# Side-chain edits at a minibinder–peptidase interface

The target was a peptidase from Pseudomonadota, possibly a single domain of the full protein: MNDRELIFNDSKGHLVVIMGHVVERLIVYRQLHRQTPESAGVLIGERRGPHLVICDLSEPGLGDIRQRYRVNRKGSHHQSKVENVFIESEGTQQYLGEWHTHPEDIPSPSPTDSNSWVDIIADEPMLMLIVGREDFWLGKKERTKINILEKVEA

The starting design was an 87-residue minibinder: MLSKEEKEELIKKYRKILEKILDEYLESLKDEFSEEEIKLIKKRYLRAFDYHVENMPVNEAFEFVAYIFFYVLFGEEGEELFEEVLN

Predicted starting complex, target first:
Amino acid sequence: MNDRELIFNDSKGHLVVIMGHVVERLIVYRQLHRQTPESAGVLIGERRGPHLVICDLSEPGLGDIRQRYRVNRKGSHHQSKVENVFIESEGTQQYLGEWHTHPEDIPSPSPTDSNSWVDIIADEPMLMLIVGREDFWLGKKERTKINILEKVEA
Amino acid sequence: MLSKEEKEELIKKYRKILEKILDEYLESLKDEFSEEEIKLIKKRYLRAFDYHVENMPVNEAFEFVAYIFFYVLFGEEGEELFEEVLN
Repeated sequence: MNDRELIFNDSKGHLVVIMGHVVERLIVYRQLHRQTPESAGVLIGERRGPHLVICDLSEPGLGDIRQRYRVNRKGSHHQSKVENVFIESEGTQQYLGEWHTHPEDIPSPSPTDSNSWVDIIADEPMLMLIVGREDFWLGKKERTKINILEKVEA
Repeated sequence: MLSKEEKEELIKKYRKILEKILDEYLESLKDEFSEEEIKLIKKRYLRAFDYHVENMPVNEAFEFVAYIFFYVLFGEEGEELFEEVLN
């Protein structure tokens, strides 16, 4: 049972689902201590028409343990994770965007976060997920338009 | 190659080791977190271990989760603490 999954929608009713095991892996990085460093990574998952399902992520620090034994010669462990998952899923799981943590309880993007999004130009919708101490902020950029997504309450 | 029973026994062993580490080091954070928060943090890392043992060797899952714990909760000091735990 995936009691911990999160579902968000935009104003058109398009969904973004964060699978429960992804939620549980994200919340271990919450900045609960004053000295907790910011954590960041990439979001990986499936595009189902206008809907997105976040099925996996890259994590900071050690990277994917599988990557540790195969010294990455093509780039960072985050990029290698995306490439390996794409291959292992036979092309069904791909890069969906980026995640990072904020130290506040209810997160919102900083000016730096907002500025980094302006520079992202992609044909497919892209996500920014911000993990606060108590809640999440999720944005979806479609071409030049940024949609702030809202959690679907049960 | 481990049998299912051998893997389950190894998971139980490493889970106990991880739990002892979490208990020891979370004790030092009682001035910064309530008892309820400490219990929640401990549960989160044990659940992260339970997830990762299904996706990698048990010893690697243990090392990864312990590393994240020290990285997140102890900042710059955390990497040294992690190495001391692993010897």

The site centred on a target helix spanning H21 to Y29 and the following loop from R30 to S39, flanked by the target's N-terminus and its E59–R68 segment. The binder approached mainly through helices 2 and 3, with the end of helix 1 beside target H33.

All structures described here, like all gains, losses and neutral results, were computed rather than measured. Each variant was compared with the baseline, the best design up to that point. Residues belong to the binder unless marked as the target's.

## 1. L29→M

L29→M scored about level with the starting design. In helix 1, leucine had only grazed target H33, whereas the longer methionine packed against it. The closer contact brought no predicted benefit, and leucine stayed.

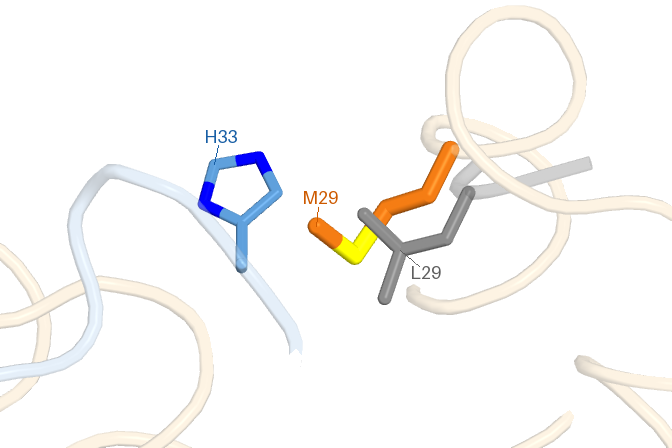
L29→M beside target H33, with the old side chain in gray, the new one in orange and target residues in blue. Dashes in these pictures mark polar contacts in a single prediction; the discussion ignores those that don't recur across predictions.

## 2. R44→F/I68→L

R44→F/I68→L was expected to hurt severely and was discarded. R44 in helix 2 had rested on target I27, near target R30, and I68 in helix 3 had met target Y29. The variant could not be placed reliably on the target, and the effects of the two edits could not be separated.

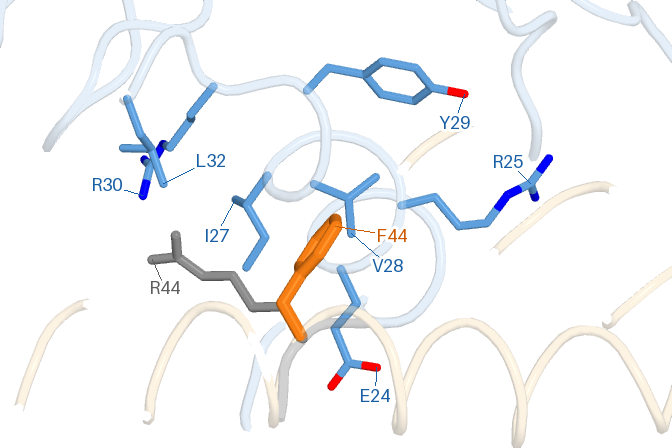
R44→F, overlaid on the baseline pose, near target I27, V28 and R30.

## 3. R44→I/V72→S

R44→I/V72→S scored far below the baseline. Besides replacing the arginine next to target I27, it altered a helix 3 valine that had packed against target Y29 and T36 and hydrogen-bonded to the latter through its backbone. No dependable complex emerged, and this variant alone could not show which edit was responsible.

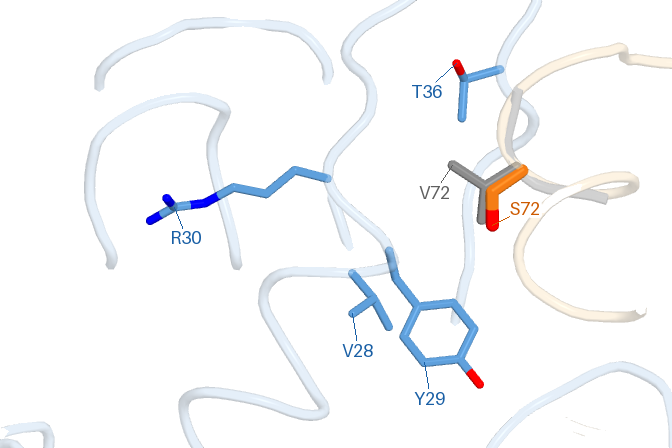
V72→S, overlaid on the baseline pose, near target Y29 and T36.

## 4. F64→K

F64→K made little predicted difference and was not kept. The helix 3 phenylalanine had lain against target E59 and L62. Lysine instead formed a salt bridge with target E59, while R44 and I68 gained packing on target V28. The new interactions may have roughly offset the loss of the ring.

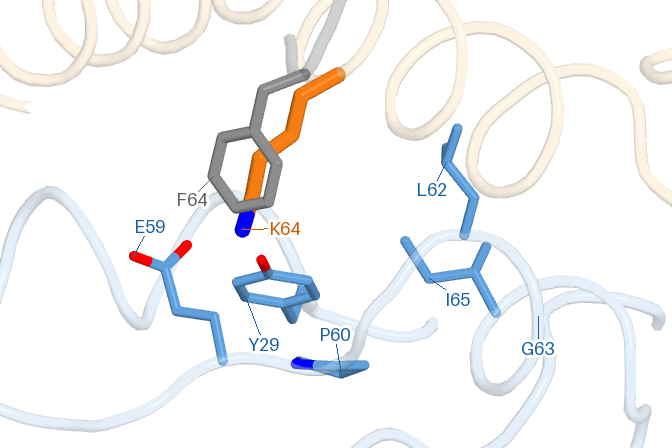
F64→K among target Y29, E59, L62 and I65.

## 5. Y67→R/Y71→N

With Y67→R/Y71→N, the design scored far below the baseline. Both tyrosines lay in helix 3, Y67 against target G61 and L62, and Y71 against target P37. Replacing broad rings with polar side chains plausibly removed useful packing, although the variant's position was too uncertain to confirm this.

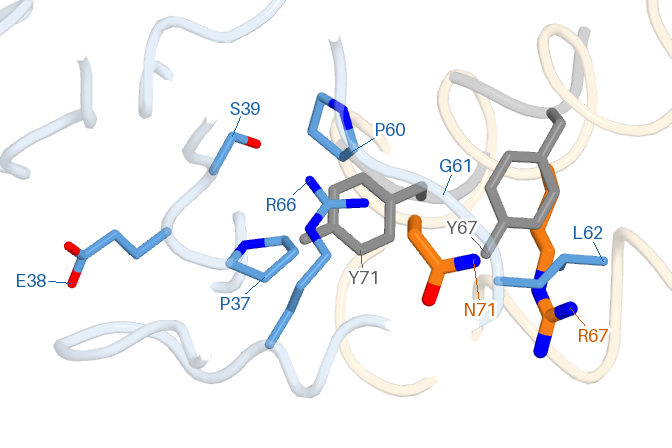
Y67→R and Y71→N with target P37, G61, L62 and R66.

## 6. V72→S

V72→S alone was expected to hurt greatly, enough to account for the result of variant 3 without R44→I. No reliable binding arrangement was found. Serine retains the backbone that had bonded to target T36, so the likelier cause was the loss of valine's nonpolar contact with target Y29 and T36.

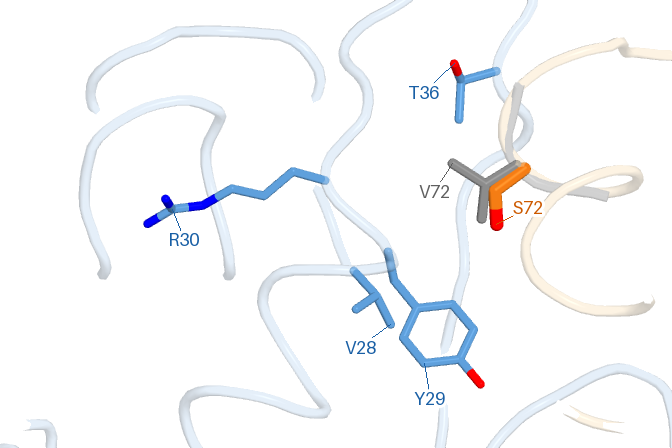
V72→S, superimposed on the baseline pose, with target V28, Y29, R30 and T36.

## 7. G75→K

G75→K scored below the baseline, so glycine was retained. This loop residue had made only glancing contact with target Q35 and P37. Lysine may have crowded them or disfavored a backbone conformation open to glycine, but the variant gave no trustworthy pose in which to check.

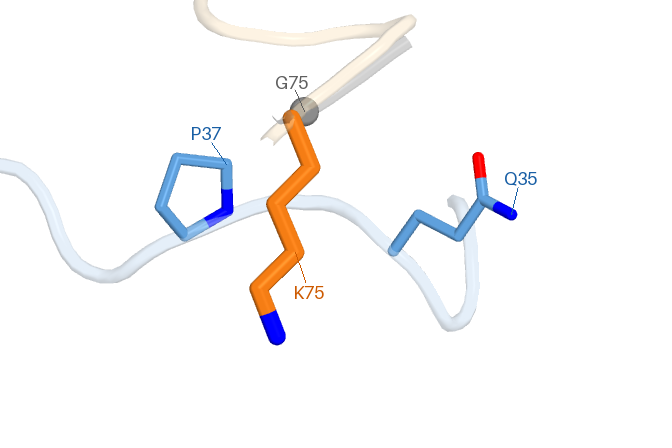
G75→K next to target Q35 and P37.

## 8. Y45→F/F64→A

Y45→F/F64→A was expected neither to help nor to hurt, and the baseline stood. In helix 2, F45 still packed against target V28 but lacked tyrosine's hydrogen bond to that residue's backbone. A64 merely brushed target L62 and I65. Neither the hydroxyl at 45 nor the ring at 64 appeared essential in this combination.

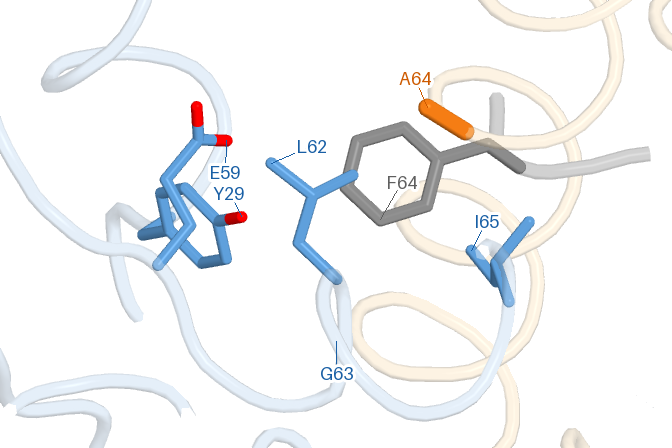
F64→A facing target E59, L62 and I65.

## 9. Y71→F/L73→F

Y71→F/L73→F scored above the baseline and replaced it. In helix 3, F71 preserved the contact with target P37. L73 had scarcely reached target H33, whereas F73 packed against target L32. Elsewhere, E32 gained a salt bridge with target R34, and V72 lost its packing on target Y29.

Fuller burial of the nonpolar target L32 was a plausible source of the gain, but neither edit was tested alone. Both were carried forward.

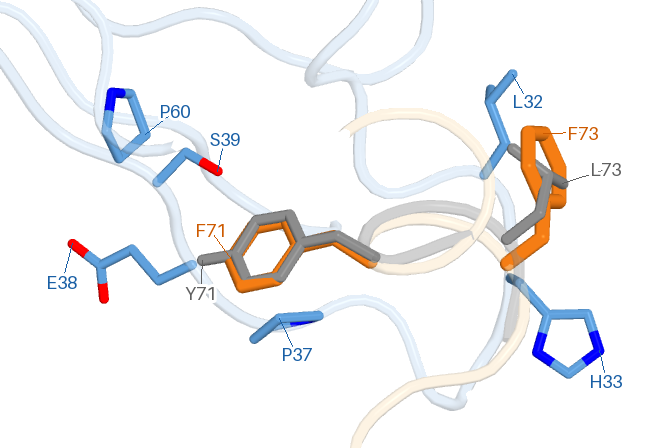
Y71→F and L73→F along target L32, H33 and P37.

## 10. E32→Y/R47→Q

E32→Y/R47→Q scored far below the new baseline. E32 in helix 1 had packed against and hydrogen-bonded to target H33 while pairing with target R34. R47 in helix 2 had only skimmed target M1, N2 and E24. Losing the acid therefore seemed the likelier problem, though the paired edits and an unresolved pose left this open.

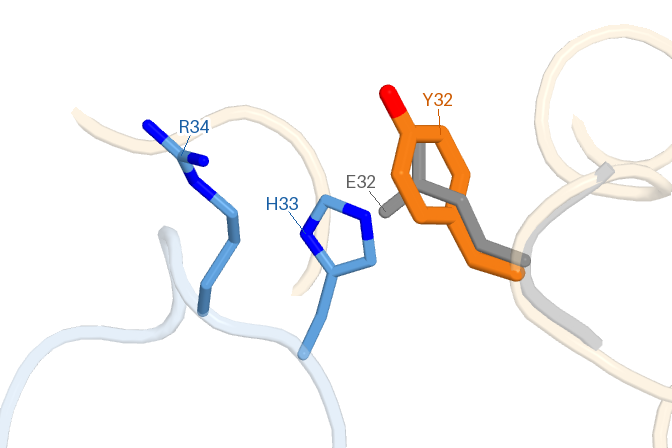
E32→Y beside target H33 and R34.

## 11. F64→K

On the updated baseline, F64→K was again neutral and was not adopted. Phenylalanine had contacted target E59, G61, L62 and I65. Lysine kept the contact with target L62 and formed a salt bridge with target E59, while H52 gained packing on target R25 and Y67 on target L62. Charge pairing and aromatic packing seemed about equally acceptable here.

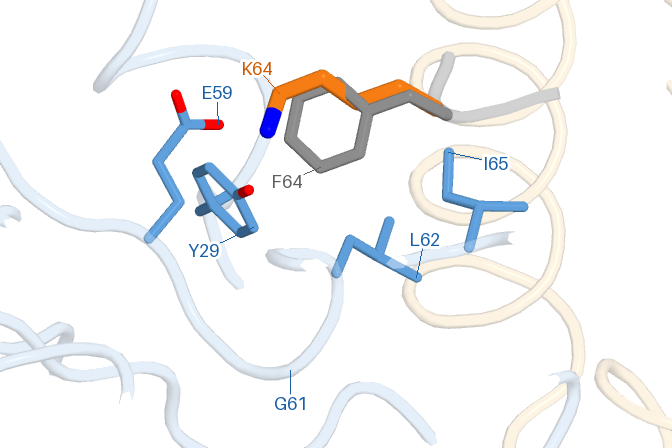
F64→K with target E59, G61, L62 and I65.

## 12. H52→Y

H52→Y was expected to hurt, and histidine stayed. In helix 2, H52 had sat at the edge of contact with target R25 and E59. Tyrosine packed against both and hydrogen-bonded to target E59. These added contacts did not explain the decline.

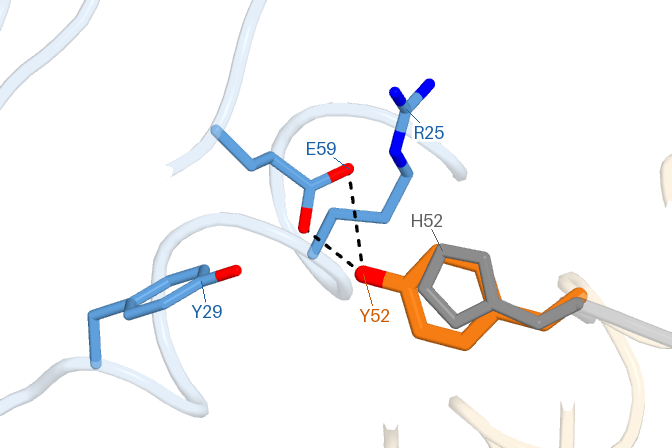
H52→Y near target R25, Y29 and E59.

## 13. Y45→H

Y45→H scored below the baseline. Histidine still touched target V28 but lost the hydrogen bond to its backbone, and packing also lapsed between E32 and target H33 and between F64 and target G61. Phenylalanine had been tolerated without that bond in variant 8, so histidine's smaller, more polar ring was the more probable cause.

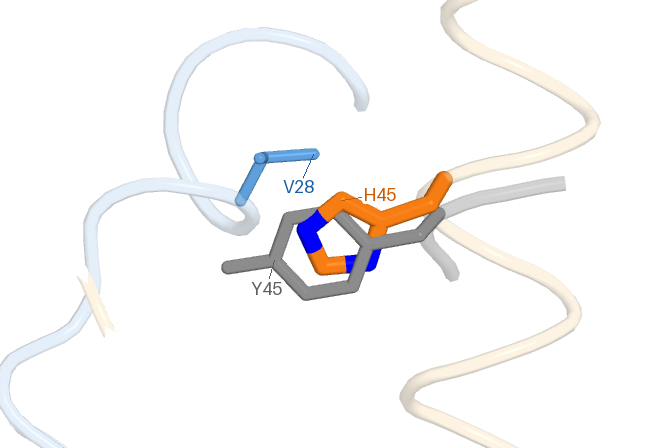
Y45→H against target V28.

## 14. R44→D

R44→D was expected to help greatly, and the variant became the baseline. Arginine had packed against target I27 and V28 but held its positive charge close to target R30. Aspartate kept the contact with target I27 and formed a salt bridge with target R30.

Turning repulsion into attraction probably drove the gain, which came despite lost packing at position 44 and between E32 and target H33. The earlier phenylalanine and isoleucine could offer no such bridge, though each had been tested only alongside another edit.

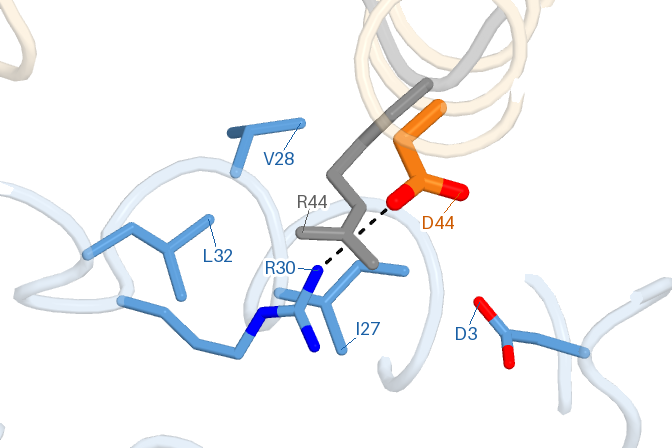
R44→D among target I27, V28 and R30.

## 15. E32→D/E63→A

E32→D/E63→A scored below the baseline and was dropped. D32 lost glutamate's links to target H33 and R34 and only grazed target R133. In helix 3, E63 had lightly touched target I65, and alanine made no lasting contact.

The surrounding interface also shifted. Y25 gained packing on target H33, and L29 on target L32 and H33, while I68, V72 and F73 lost theirs on target V28, T36 and L32, respectively. This loosening of helix 3 may have caused the decline.

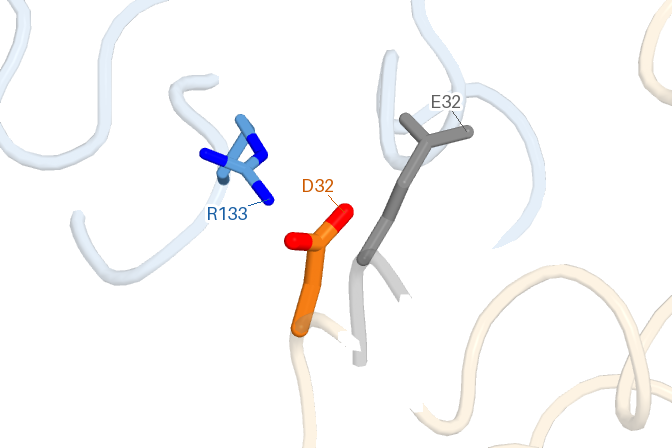
E32→D near target R133, with the baseline binder overlaid on the variant's pose.

## 16. E32→D

By itself, E32→D scored on a par with the baseline, which kept its glutamate. The shorter acid maintained the hydrogen bond to target H33 and the salt bridge with target R34. Both D32 and F73 packed against target H33, while R47 came near the like-charged target R4. The loss in variant 15 therefore seemed to stem from E63→A or the combination, although the slight contact of E63 did not show why.

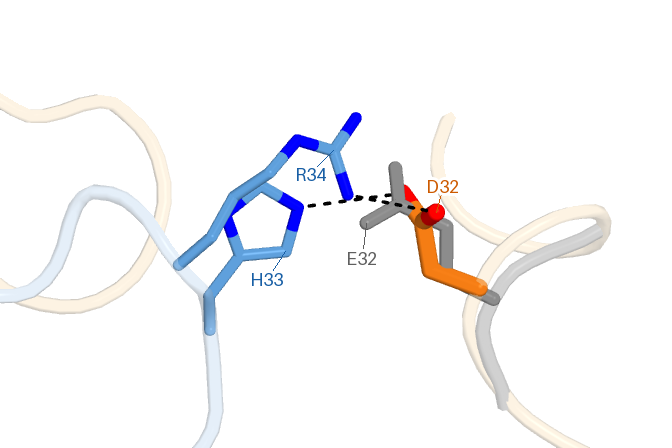
E32→D beside target H33 and R34.

## 17. E32→D/H52→Y

Combining E32→D/H52→Y was expected to hurt. D32 again engaged target H33 and R34, and Y52 again packed against target R25 and E59, with a hydrogen bond to the latter. Since E32→D alone had been neutral, the tyrosine was the likely liability.

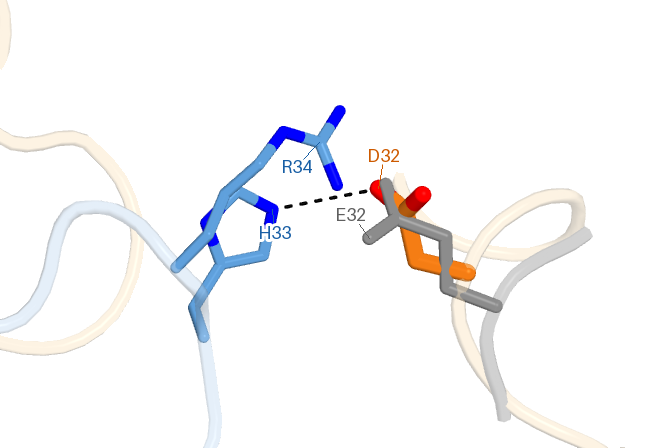
E32→D in the paired variant, with target H33 and R34.

## 18. H52→Y

H52→Y alone scored below the D44-containing baseline. Tyrosine once more replaced histidine's marginal contacts with packing on target R25 and E59 and a hydrogen bond to target E59. All three variants carrying it had fared worse. Crowding, or the cost of shielding these charged target residues from water, might have contributed, but the contacts gave no clear reason.

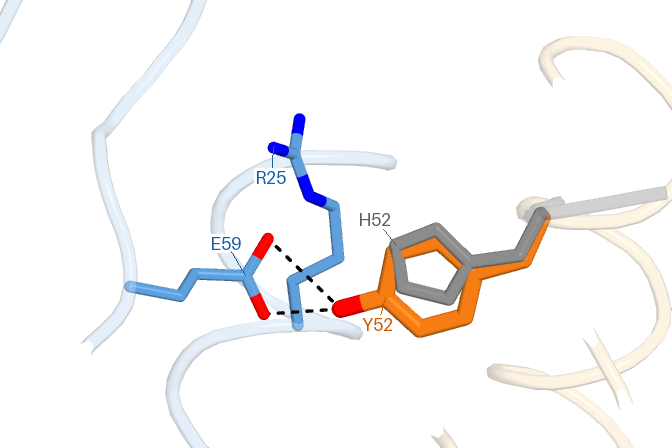
H52→Y with target R25 and E59.

## The best design and the target's preferences

The best design carried R44→D/Y71→F/L73→F, scored far above the start and had a confidently predicted interface: MLSKEEKEELIKKYRKILEKILDEYLESLKDEFSEEEIKLIKKDYLRAFDYHVENMPVNEAFEFVAYIFFFVFFGEEGEELFEEVLN

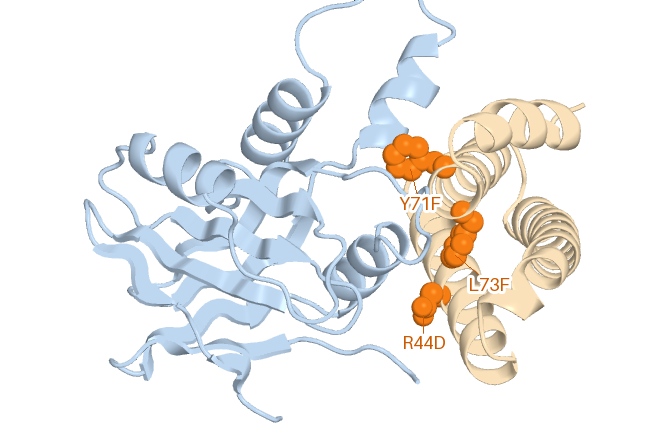
The final complex, with the target in pale blue, the binder in pale orange and side chains that differ from the start as orange spheres.

The predictions favored acidic side chains opposite the arginines of the target loop: aspartate at 44 for target R30, and either glutamate or aspartate at 32 for target R34 and the adjacent H33. They also favored nonpolar packing, with a six-membered aromatic ring at 45 on target V28, valine at 72 on target T36, and the F71/F73 pair on target P37 and L32. Further modelled support came from F33 and I41 on target L32, Y51 on target H21 and R25, Y67 on target I65, and I68 on target V28 and Y29, although none was edited alone. Positions 29 and 64 tolerated the replacements tried.

The predictions argued against a positive charge at 44, serine at 72, histidine at 45, lysine at 75 and polar replacement of both rings at 67 and 71. They also disfavored tyrosine at 52, where the lightly contacting histidine was consistently preferred.